The target is Rof, a bacterial transcriptional antiterminator.

Target sequence: MKSDYVPIACLLHEQFEYAVLKRAWLELVWRDEMGLELHGKVRPTDVYTQAGAEYLQGVTESDERVKIRLDLIGEARWGDSGEAFEGWDRPACRKPDSQD

Starting nanobody binder, numbered sequentially along its chain: QVQLVESGGGLVQPGGSLRLSCAASGSISSTNVRGWYRQAPGKQRELVAHITSDGSTYYADSVKGRFTISRDNAKNTVYLQMNSLKPEDTAVYYCNEGQQRRRGSLIIIRFSTDSWGQGTQVTVSS

A model of the two together, with the target as the first chain:
Amino acid sequence: MKSDYVPIACLLHEQFEYAVLKRAWLELVWRDEMGLELHGKVRPTDVYTQAGAEYLQGVTESDERVKIRLDLIGEARWGDSGEAFEGWDRPACRKPDSQD
Amino acid sequence: QVQLVESGGGLVQPGGSLRLSCAASGSISSTNVRGWYRQAPGKQRELVAHITSDGSTYYADSVKGRFTISRDNAKNTVYLQMNSLKPEDTAVYYCNEGQQRRRGSLIIIRFSTDSWGQGTQVTVSS
């Protein structure tokens, strides 16, 4: 039986990395691994892989630290524009390389 | 305990409308969030919309602008008005109940994992 983590699309992953770089606030809806649904603004501080799953680390407006599994994020929007992330319906990323 | 009964589903053409109802019986004070989920064939059950006891609403991106959740406290009933329906809205729609809490600046919503209603089928077909 494989892990229950489902890799997200490359475009989504890149947008989370860009948010870290820009110190952007995101409006997120996600679930924790116990199934609780969480809503709020998060400023991502890191994106990393651990034990076969990918995570977003960040802080909330109330300075609480959060660790969010990327495949459990159901909605992400840029906090300043309200514009939604793109790529939610794409399969896991596979970047074309220079031809192989 | 609270019993939830979904109704109002049916067969509708693309672009059409349906209004789903979620009637609750039992203690109203045991719930402060009601939500609609749906499960399409071969897909996971997904959140569609929810409404708190004070009227705050949330919608999945896929239904924003087309669906409206509302409530009638006198009838202990929550409605989902579905407009501009698309074939991808075809699913069994389930009502569920839950609780909302704040944790700092975050909102936490917990729906029951084992008190699903029977659901109501919505089919959007040309």
């Amino acid at each position: 039986m494989k892990s229950d983590y489902v890799p997200i699309a490359c475009l989504l992953h890149e947008q989370f990395e860009y948010a870290v770089l820009k110190r952007a606030w995101l409006e997120l809806v996600w679930r924790d691994e116990m199934g609780l649904e969480l809503h709020g603004k998060v400023r991502p501080t890191d994106v990393y892989t651990q034990a076969g799953a990918e995570y977003l680390q960040g802080v909330t407006e109330s300075d609480e630290r959060v660790k969010i599994r990327l495949d459990l994020i159901g909605e992400a929007r840029w906090g300043d524009s309200g514009e939604a992330f793109e790529g939610w319906d794409r399969p896991a990323c596979r970047k074309p390389d220079s031809q192989d | 305990q609270v019993q939830l009964v979904e109704s109002g589903g049916g067969l509708v053409q693309p672009g059409g409308s349906l209004r789903l109802s979620c009637a609750a019986s039992g203690s109203i004070s045991s719930t402060n969030v009601r939500g609609w989920y749906r499960q399409a064939p071969g897909k996971q059950r997904e959140l569609v919309a929810h409404i708190t006891s004070d009227g705050s609403t949330y919608y999945a991106d896929s239904v924003k602008g087309r669906f409206t959740i509302s409530r009638d406290n006198a009838k202990n009933t929550v409605y989902l008005q579905m407009n501009s329906l698309k074939p991808e809205d075809t699913a069994v729609y389930y009502c569920n109940e839950g609780q909302q809490r704040r944790r700092g600046s975050l909102i936490i919503i917990r729906f029951s994992t084992d008190s699903w209603g029977q659901g109501t089928q919505v089919t959007v077909s040309s």

Every structure and binding outcome here is a computational prediction rather than a measurement.

## Round 1

Problem: Is I109->P/R110->Y in the binder's CDR3 loop a gain-of-affinity change over the starting design, our first reference?

Solution: No, predicted affinity falls sharply. In the reference, I109 forms a backbone-to-backbone hydrogen bond with target E37 and rests against target H39, while R110 lies against target L36. The variant has no reliable binding pose. Proline lacks a backbone NH and may disrupt the pairing with this target strand, though the tyrosine could also contribute.

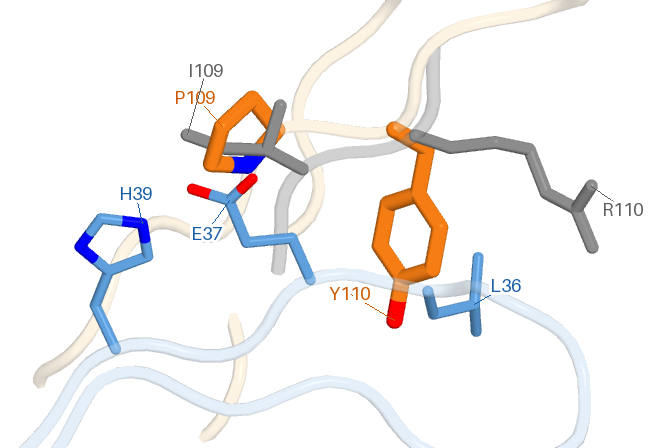
I109->P/R110->Y is overlaid on the reference pose near target L36, E37 and H39, with old side chains gray, new ones orange and target residues blue. Dashes in these pictures mark polar contacts in a single prediction; a bond that most other predictions lack is treated as absent in the text.

## Round 2

Problem: Say whether G104->A/I108->V in CDR3 hurts or helps binding.

Solution: Neither; predicted binding is about the same, and the reference stays. Alanine only grazes target S62, as glycine does, and valine keeps isoleucine's contacts with target L36 and L38. This hydrophobic patch apparently accepts a slightly smaller branched side chain. Binder S105 loses some hydrogen bonding to target E61 and S62, at no evident net cost.

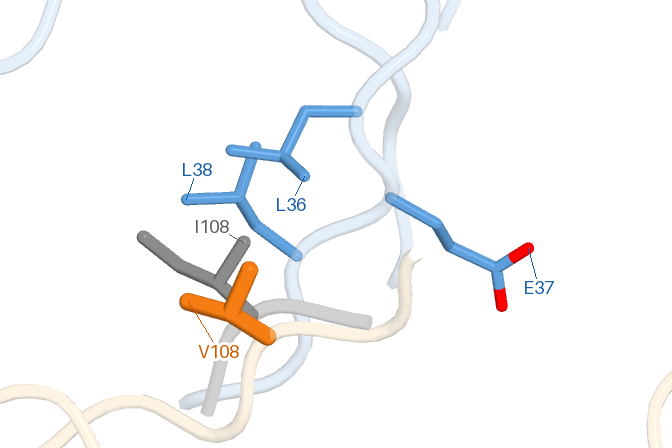
I108->V is shown with target L36, E37 and L38.

## Round 3

Problem: Which direction does affinity move with L106->F/I109->V in CDR3?

Solution: Steeply downward in the prediction. Binder L106 normally nestles against target W30, G40 and T60, and I109 pairs with the target backbone at E37. The variant cannot be placed with confidence. Phenylalanine may fit the leucine site poorly, or valine may cover target H39 less well; the pair leaves the cause open.

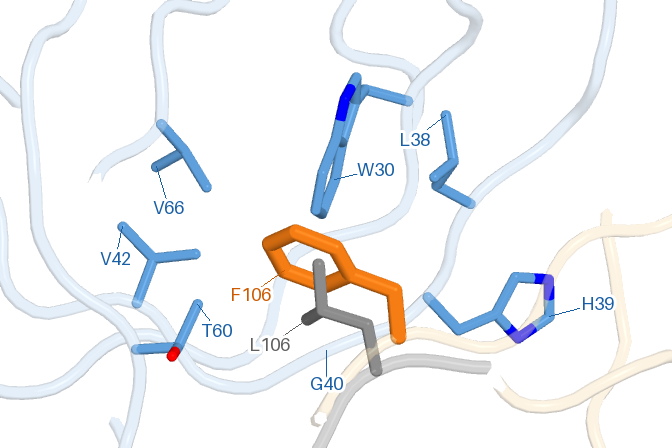
L106->F is shown with target W30, L38, H39, G40, T60 and nearby residues.

## Round 4

Problem: Is Y58->F/G104->W, spanning CDR2 and CDR3, worth making?

Solution: Probably not; binding is predicted to fall a long way. Binder Y58 lies against target V29 and H39, and G104 brushes target S62. No dependable complex emerges for the variant. Phenylalanine keeps the ring and drops only the hydroxyl, so the bulky tryptophan at a flexible glycine position is the more obvious suspect, although neither is tested alone.

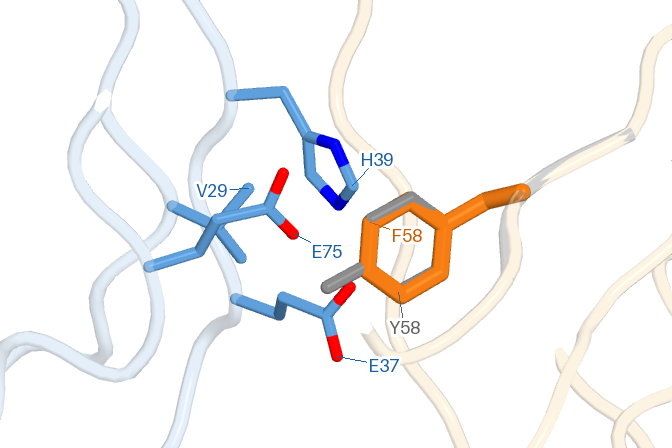
Y58->F is overlaid on the reference pose beside target V29, E37, H39 and E75.

## Round 5

Problem: Is R103->L/R110->Y in CDR3 an upgrade?

Solution: No, a major predicted downgrade. Binder R103 makes a salt bridge with target E64, and R110 contacts target L36; with both replaced, the pose is uncertain. Leucine cannot pair with a carboxylate, which offers one explanation. R110->Y also appears in round 1, however, and may share the responsibility.

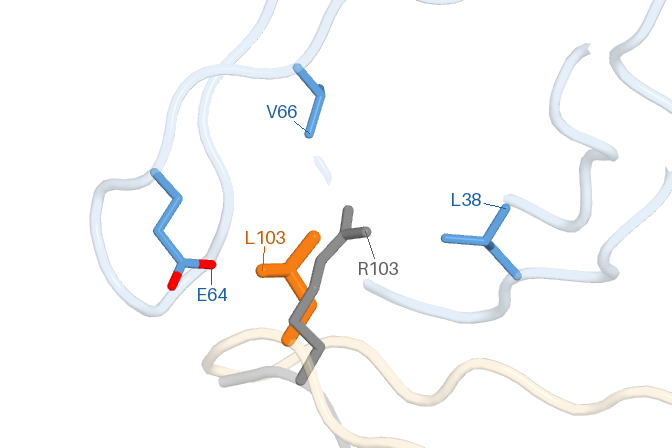
R103->L is shown with target L38, E64 and V66.

## Round 6

Problem: Is L106->R/I107->A in CDR3 a gain-of-affinity change?

Solution: No, it greatly reduces predicted affinity. The reference sets L106 against target W30, G40 and T60 and joins the backbone of I107 to that of target H39. The variant finds no convincing pose. Arginine brings charge to a site that accommodates leucine, while alanine favors strand geometry less than isoleucine does. Either could unsettle the loop.

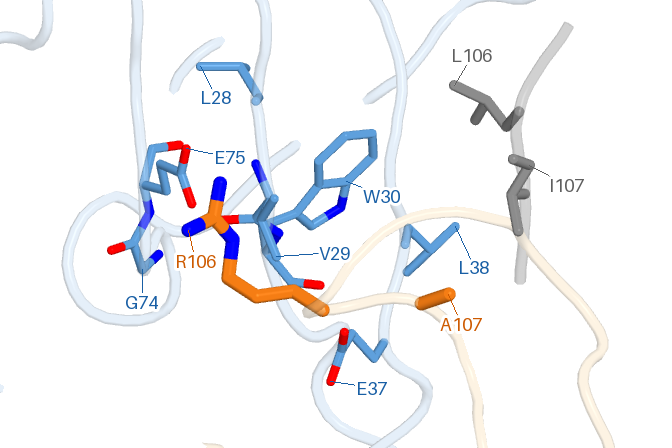
L106->R/I107->A is overlaid on the reference pose, with target residues including V29, W30, E37 and L38.

## Round 7

Problem: Say whether G104->M/L106->S in CDR3 hurts or helps binding.

Solution: It hurts badly, according to the prediction, and leaves no trustworthy pose. Serine is probably too small and polar to reproduce leucine's fit against target W30, G40 and T60. Methionine also adds bulk where glycine just reaches target S62, so the loss cannot be assigned to one position.

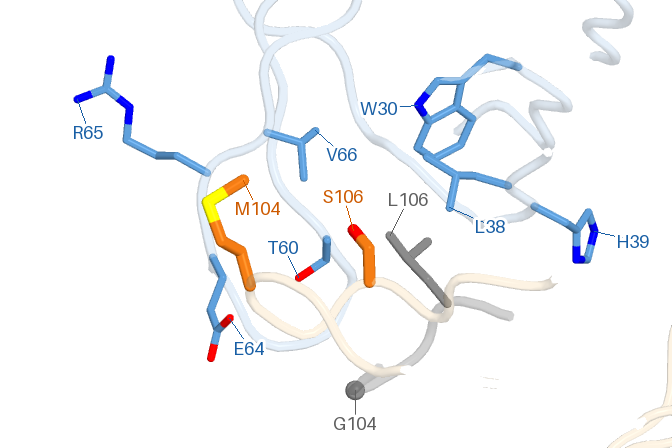
G104->M/L106->S is shown with target W30, L38, H39, T60, E64 and nearby residues.

## Round 8

Problem: Which direction does affinity move with L106->M/I107->L in CDR3?

Solution: Far downward, as modelled. Both replacements stay hydrophobic, yet the variant has no well-defined binding position. L106 contacts target W30, G40 and T60 through its side chain, whereas I107 bonds to target H39 through its backbone, which leucine could also do. This suggests that shape matters at 106, without isolating that position.

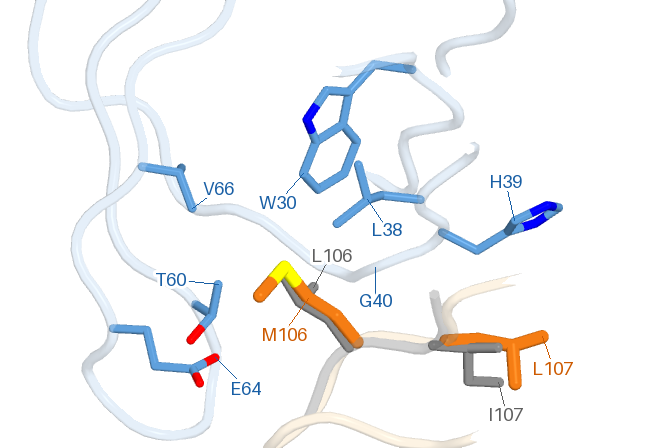
L106->M/I107->L is shown with target W30, H39, G40, T60 and nearby residues.

## Round 9

Problem: Is S105->D/I109->K in CDR3 worth making?

Solution: Probably not; a large drop in binding is expected. Binder S105 hydrogen-bonds to the target loop at E61 and S62, and I109 runs alongside target E37 and H39. The variant yields no credible pose. Aspartate replaces a hydrogen-bond donor with a negative charge beside a target glutamate, while lysine may be a poor substitute for isoleucine against H39.

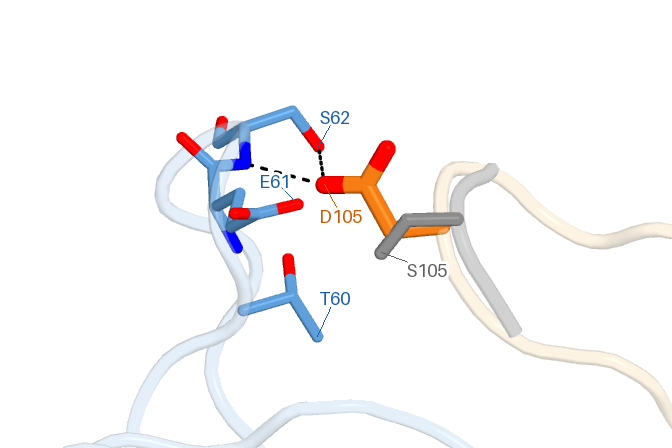
S105->D is shown with target T60, E61 and S62.

## Round 10

Problem: Is R103->I in CDR3 an upgrade?

Solution: No, a severe predicted downgrade. This replacement alone is enough to make the pose unreliable. Arginine reaches target E64 with a long, positively charged side chain, while isoleucine is short, branched and nonpolar. Losing the salt bridge probably contributes, perhaps along with a change in the loop's shape.

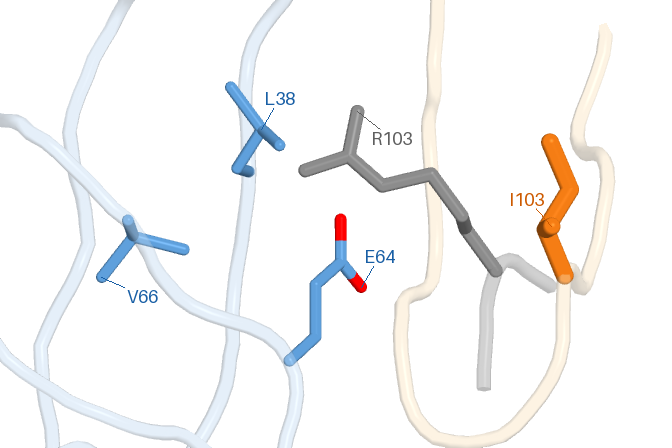
R103->I is overlaid on the reference pose near target L38, E64 and V66.

## Round 11

Problem: Is Y58->W/L106->I, spanning CDR2 and CDR3, a gain-of-affinity change?

Solution: No, it reduces predicted affinity. Tryptophan keeps the contacts with target V29 and H39 and adds a hydrogen bond to target E75. Isoleucine still meets target W30 and T60 but trades G40 for L38. Binder S105 loses its contacts with target E61, and the backbones of binder G104 and S105 now bond to target E64. The altered branching at 106 may shift the loop, though the tryptophan's share is unknown.

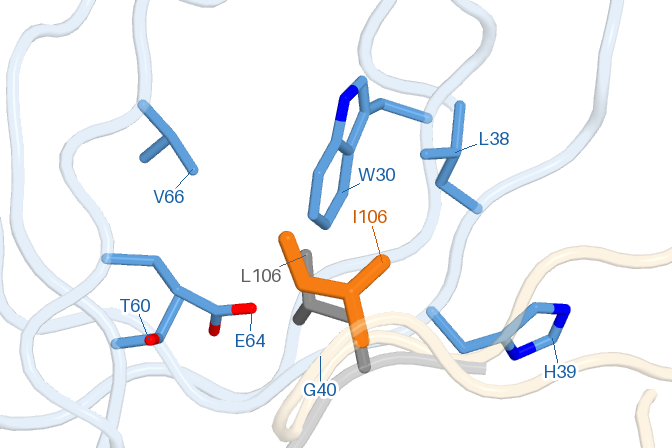
L106->I is shown with target W30, L38, G40, T60, E64 and nearby residues.

## Round 12

Problem: Say whether T52->S/T113->E, spanning CDR2 and CDR3, hurts or helps binding.

Solution: It helps, by the prediction, and this variant becomes the reference. Neither position holds a lasting contact with the target before or after the change, so the contacts do not explain the gain. An effect on the binder's own loop conformations is possible.

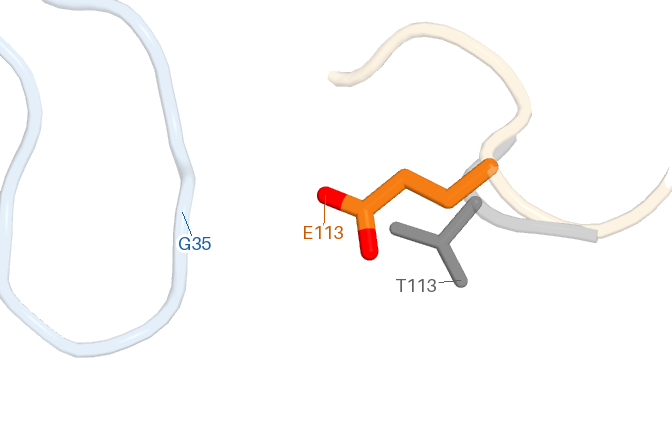
T113->E is shown with target G35.

## Round 13

Problem: Which direction does affinity move with H50->K in CDR2?

Solution: Downward in the prediction, so the reference stays. Binder H50, hydrogen-bonded to target E37 in the starting design, only skims E37 and H39 in the current reference. Lysine retains just the faint contact with H39 and forms no salt bridge with E37. Binder K64 also loses its salt bridge to target E75. The compact ring may suit this spot better than a flexible, charged chain.

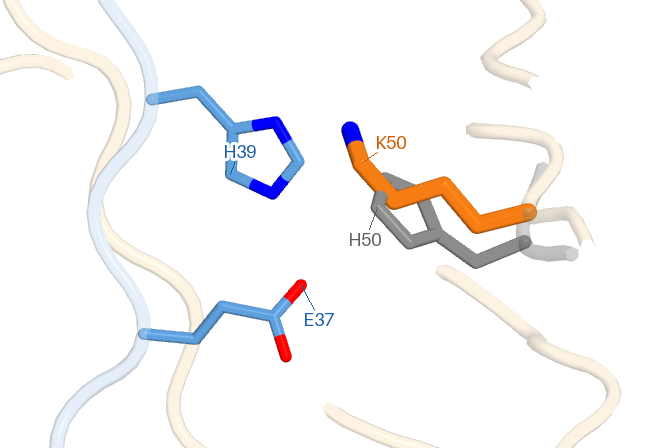
H50->K is shown with target E37 and H39.

## Round 14

Problem: Is R101->W/I107->L in CDR3 worth making?

Solution: Probably, yes. A gain in binding is predicted, and both replacements join the reference. R101 has no persistent target contact, whereas tryptophan settles against target L36, plausibly covering more hydrophobic surface. Leucine preserves the backbone bond to target H39. The backbone of binder D61 gains a hydrogen bond to target E75, while the salt bridge from binder K64 to E75 disappears.

Neither replacement can claim the gain alone. Still, leucine is tolerated at 107 here, which points toward L106->M in round 8. Losing the K64 bridge also seems a weak explanation for round 13.

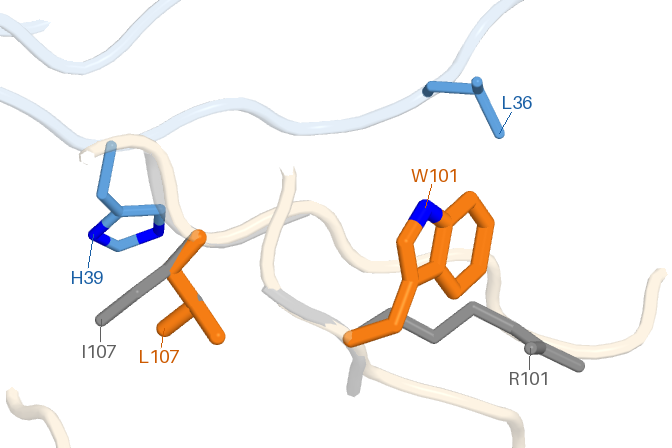
R101->W/I107->L is shown with target L36 and H39.

## Round 15

Problem: Is Y58->R/L106->P, spanning CDR2 and CDR3, an upgrade?

Solution: No, a steep predicted downgrade, with no reliable pose. In this reference, binder Y58 contacts target V29 and H39 and also hydrogen-bonds to target E75. Arginine could in principle pair with E75, but it gives up the aromatic ring. Proline constrains the backbone and removes the leucine that fits against target W30, G40 and T60. Both changes may be costly.

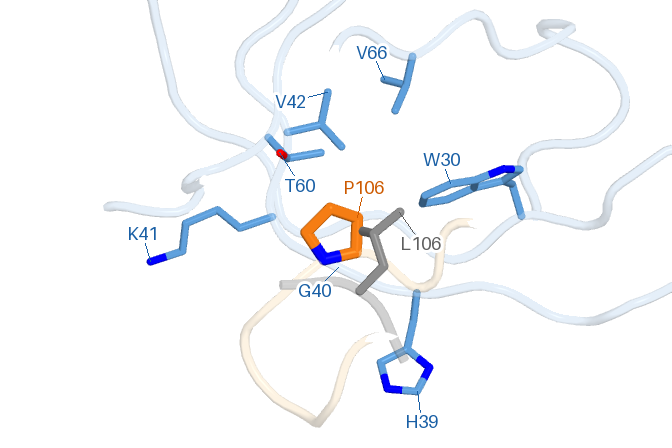
L106->P is shown with target W30, H39, G40, T60 and nearby residues.

## Round 16

Problem: Is Y58->S in CDR2 a gain-of-affinity replacement?

Solution: No, it lowers predicted affinity. Serine loses the contact with target V29 and the hydrogen bond to target E75, keeping only a light touch on target H39. Both side chains carry a hydroxyl, but tyrosine's ring apparently supplies both the contact surface and the reach to E75.

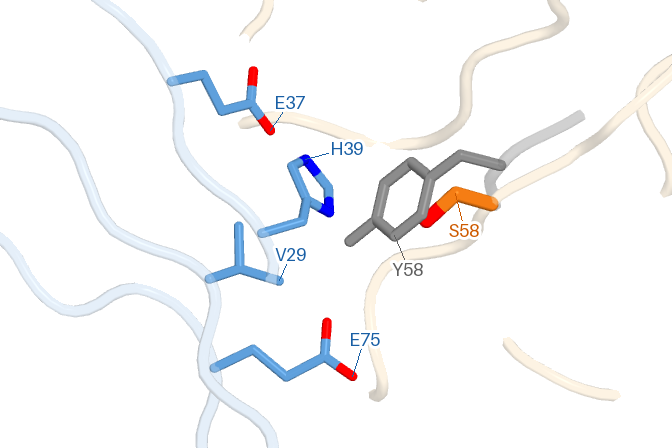
Y58->S is shown with target V29, E37, H39 and E75.

## Round 17

Problem: Say whether F111->W in CDR3 hurts or helps binding.

Solution: It helps in the prediction, and W111 is carried into the reference. Phenylalanine makes no sustained contact with the target, while tryptophan hydrogen-bonds to target E37. The indole NH offers a donor that a phenyl ring lacks. The gain belongs to this single replacement, and the new bond is its likely source.

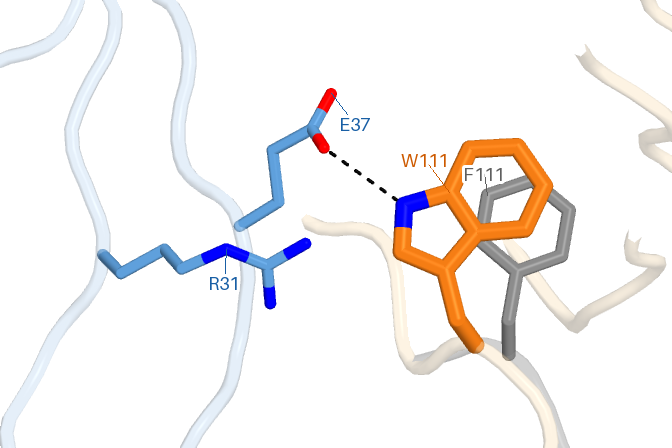
F111->W is shown with target R31 and E37.

## Round 18

Problem: Which direction does affinity move with W101->I/W111->K in CDR3?

Solution: Sharply downward, as computed. Binder W101 touches target L36 only lightly in this reference, and isoleucine loses even that. Lysine gives up the hydrogen bond to target E37 and merely brushes target G35, despite a charge that might seem to suit glutamate. Binder H50 gains contact with target H39, but the salt bridge from binder R103 to target E64 breaks. The tryptophans may help position the loop as a whole.

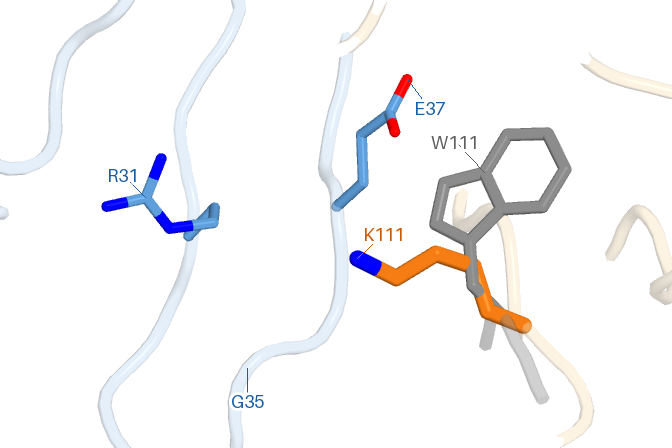
W111->K is shown with target R31, G35 and E37.

## Round 19

Problem: Is Y58->N/R103->N, spanning CDR2 and CDR3, worth making?

Solution: Probably not; binding is predicted to fall. N58 loses target V29 and E75 and scarcely reaches H39, much like serine in round 16. N103 keeps only a marginal contact with target E64 in place of the salt bridge, and binder D61 no longer rests against target E75. Asparagine seems too short for either job. A pose survives, unlike in round 10, so arginine at 103 looks favorable but not always indispensable.

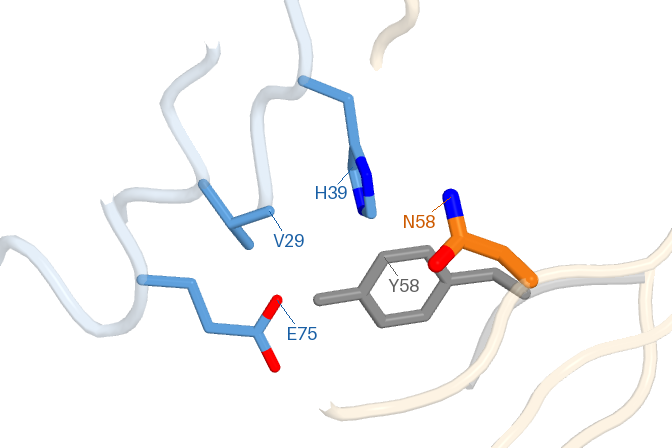
Y58->N is shown with target V29, H39 and E75.

## What the predictions favor

The best design comes from round 17 and carries T52->S/R101->W/I107->L/F111->W/T113->E. It is predicted to bind far better than the starting design, with a confidently modelled interface.

Final sequence: QVQLVESGGGLVQPGGSLRLSCAASGSISSTNVRGWYRQAPGKQRELVAHISSDGSTYYADSVKGRFTISRDNAKNTVYLQMNSLKPEDTAVYYCNEGQQWRRGSLLIIRWSEDSWGQGTQVTVSS

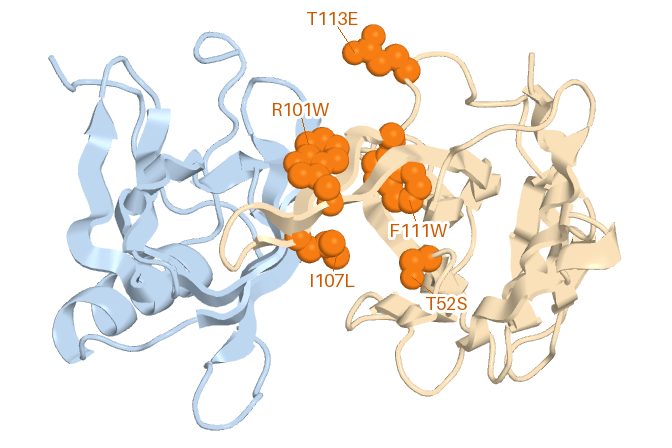
The final complex shows the target in pale blue, the binder in pale orange and the side chains that differ from the start as orange spheres.

The predictions favor a CDR3 that pairs with the target strand, joining the backbones of binder L107 and I109 to target H39 and E37. Binder 108 suits a branched hydrophobic residue, isoleucine or valine, against target L36 and L38, and binder R110 adds contact with L36. Leucine is preferred at 106, against target W30, G40 and T60. Every variant replacing it fares worse, though each carries another replacement too.

Around this core, the models favor a small residue at binder 104, serine at 105 for the target's E61 and S62 loop, and arginine at 103 for target E64. Tryptophan at 111 bonds to target E37, as do binder H50 and framework Y37, which also reaches target R31. Tyrosine at binder 58 covers target V29 and H39 and bonds to E75, while framework D61 forms a salt bridge with target R77. W101, L107, S52 and E113 arrive in favorable pairs, so their individual value is unresolved.

The predictions argue against short polar residues at binder 58 and nonpolar ones at 103. On the evidence of paired replacements, they also discourage bulk at 104 and proline or added charge at 105, 106 or 109, wherever tried. Lysine at 50 or 111 forms no salt bridge with target E37, suggesting that positive charge helps on this acidic surface only when its reach and direction fit.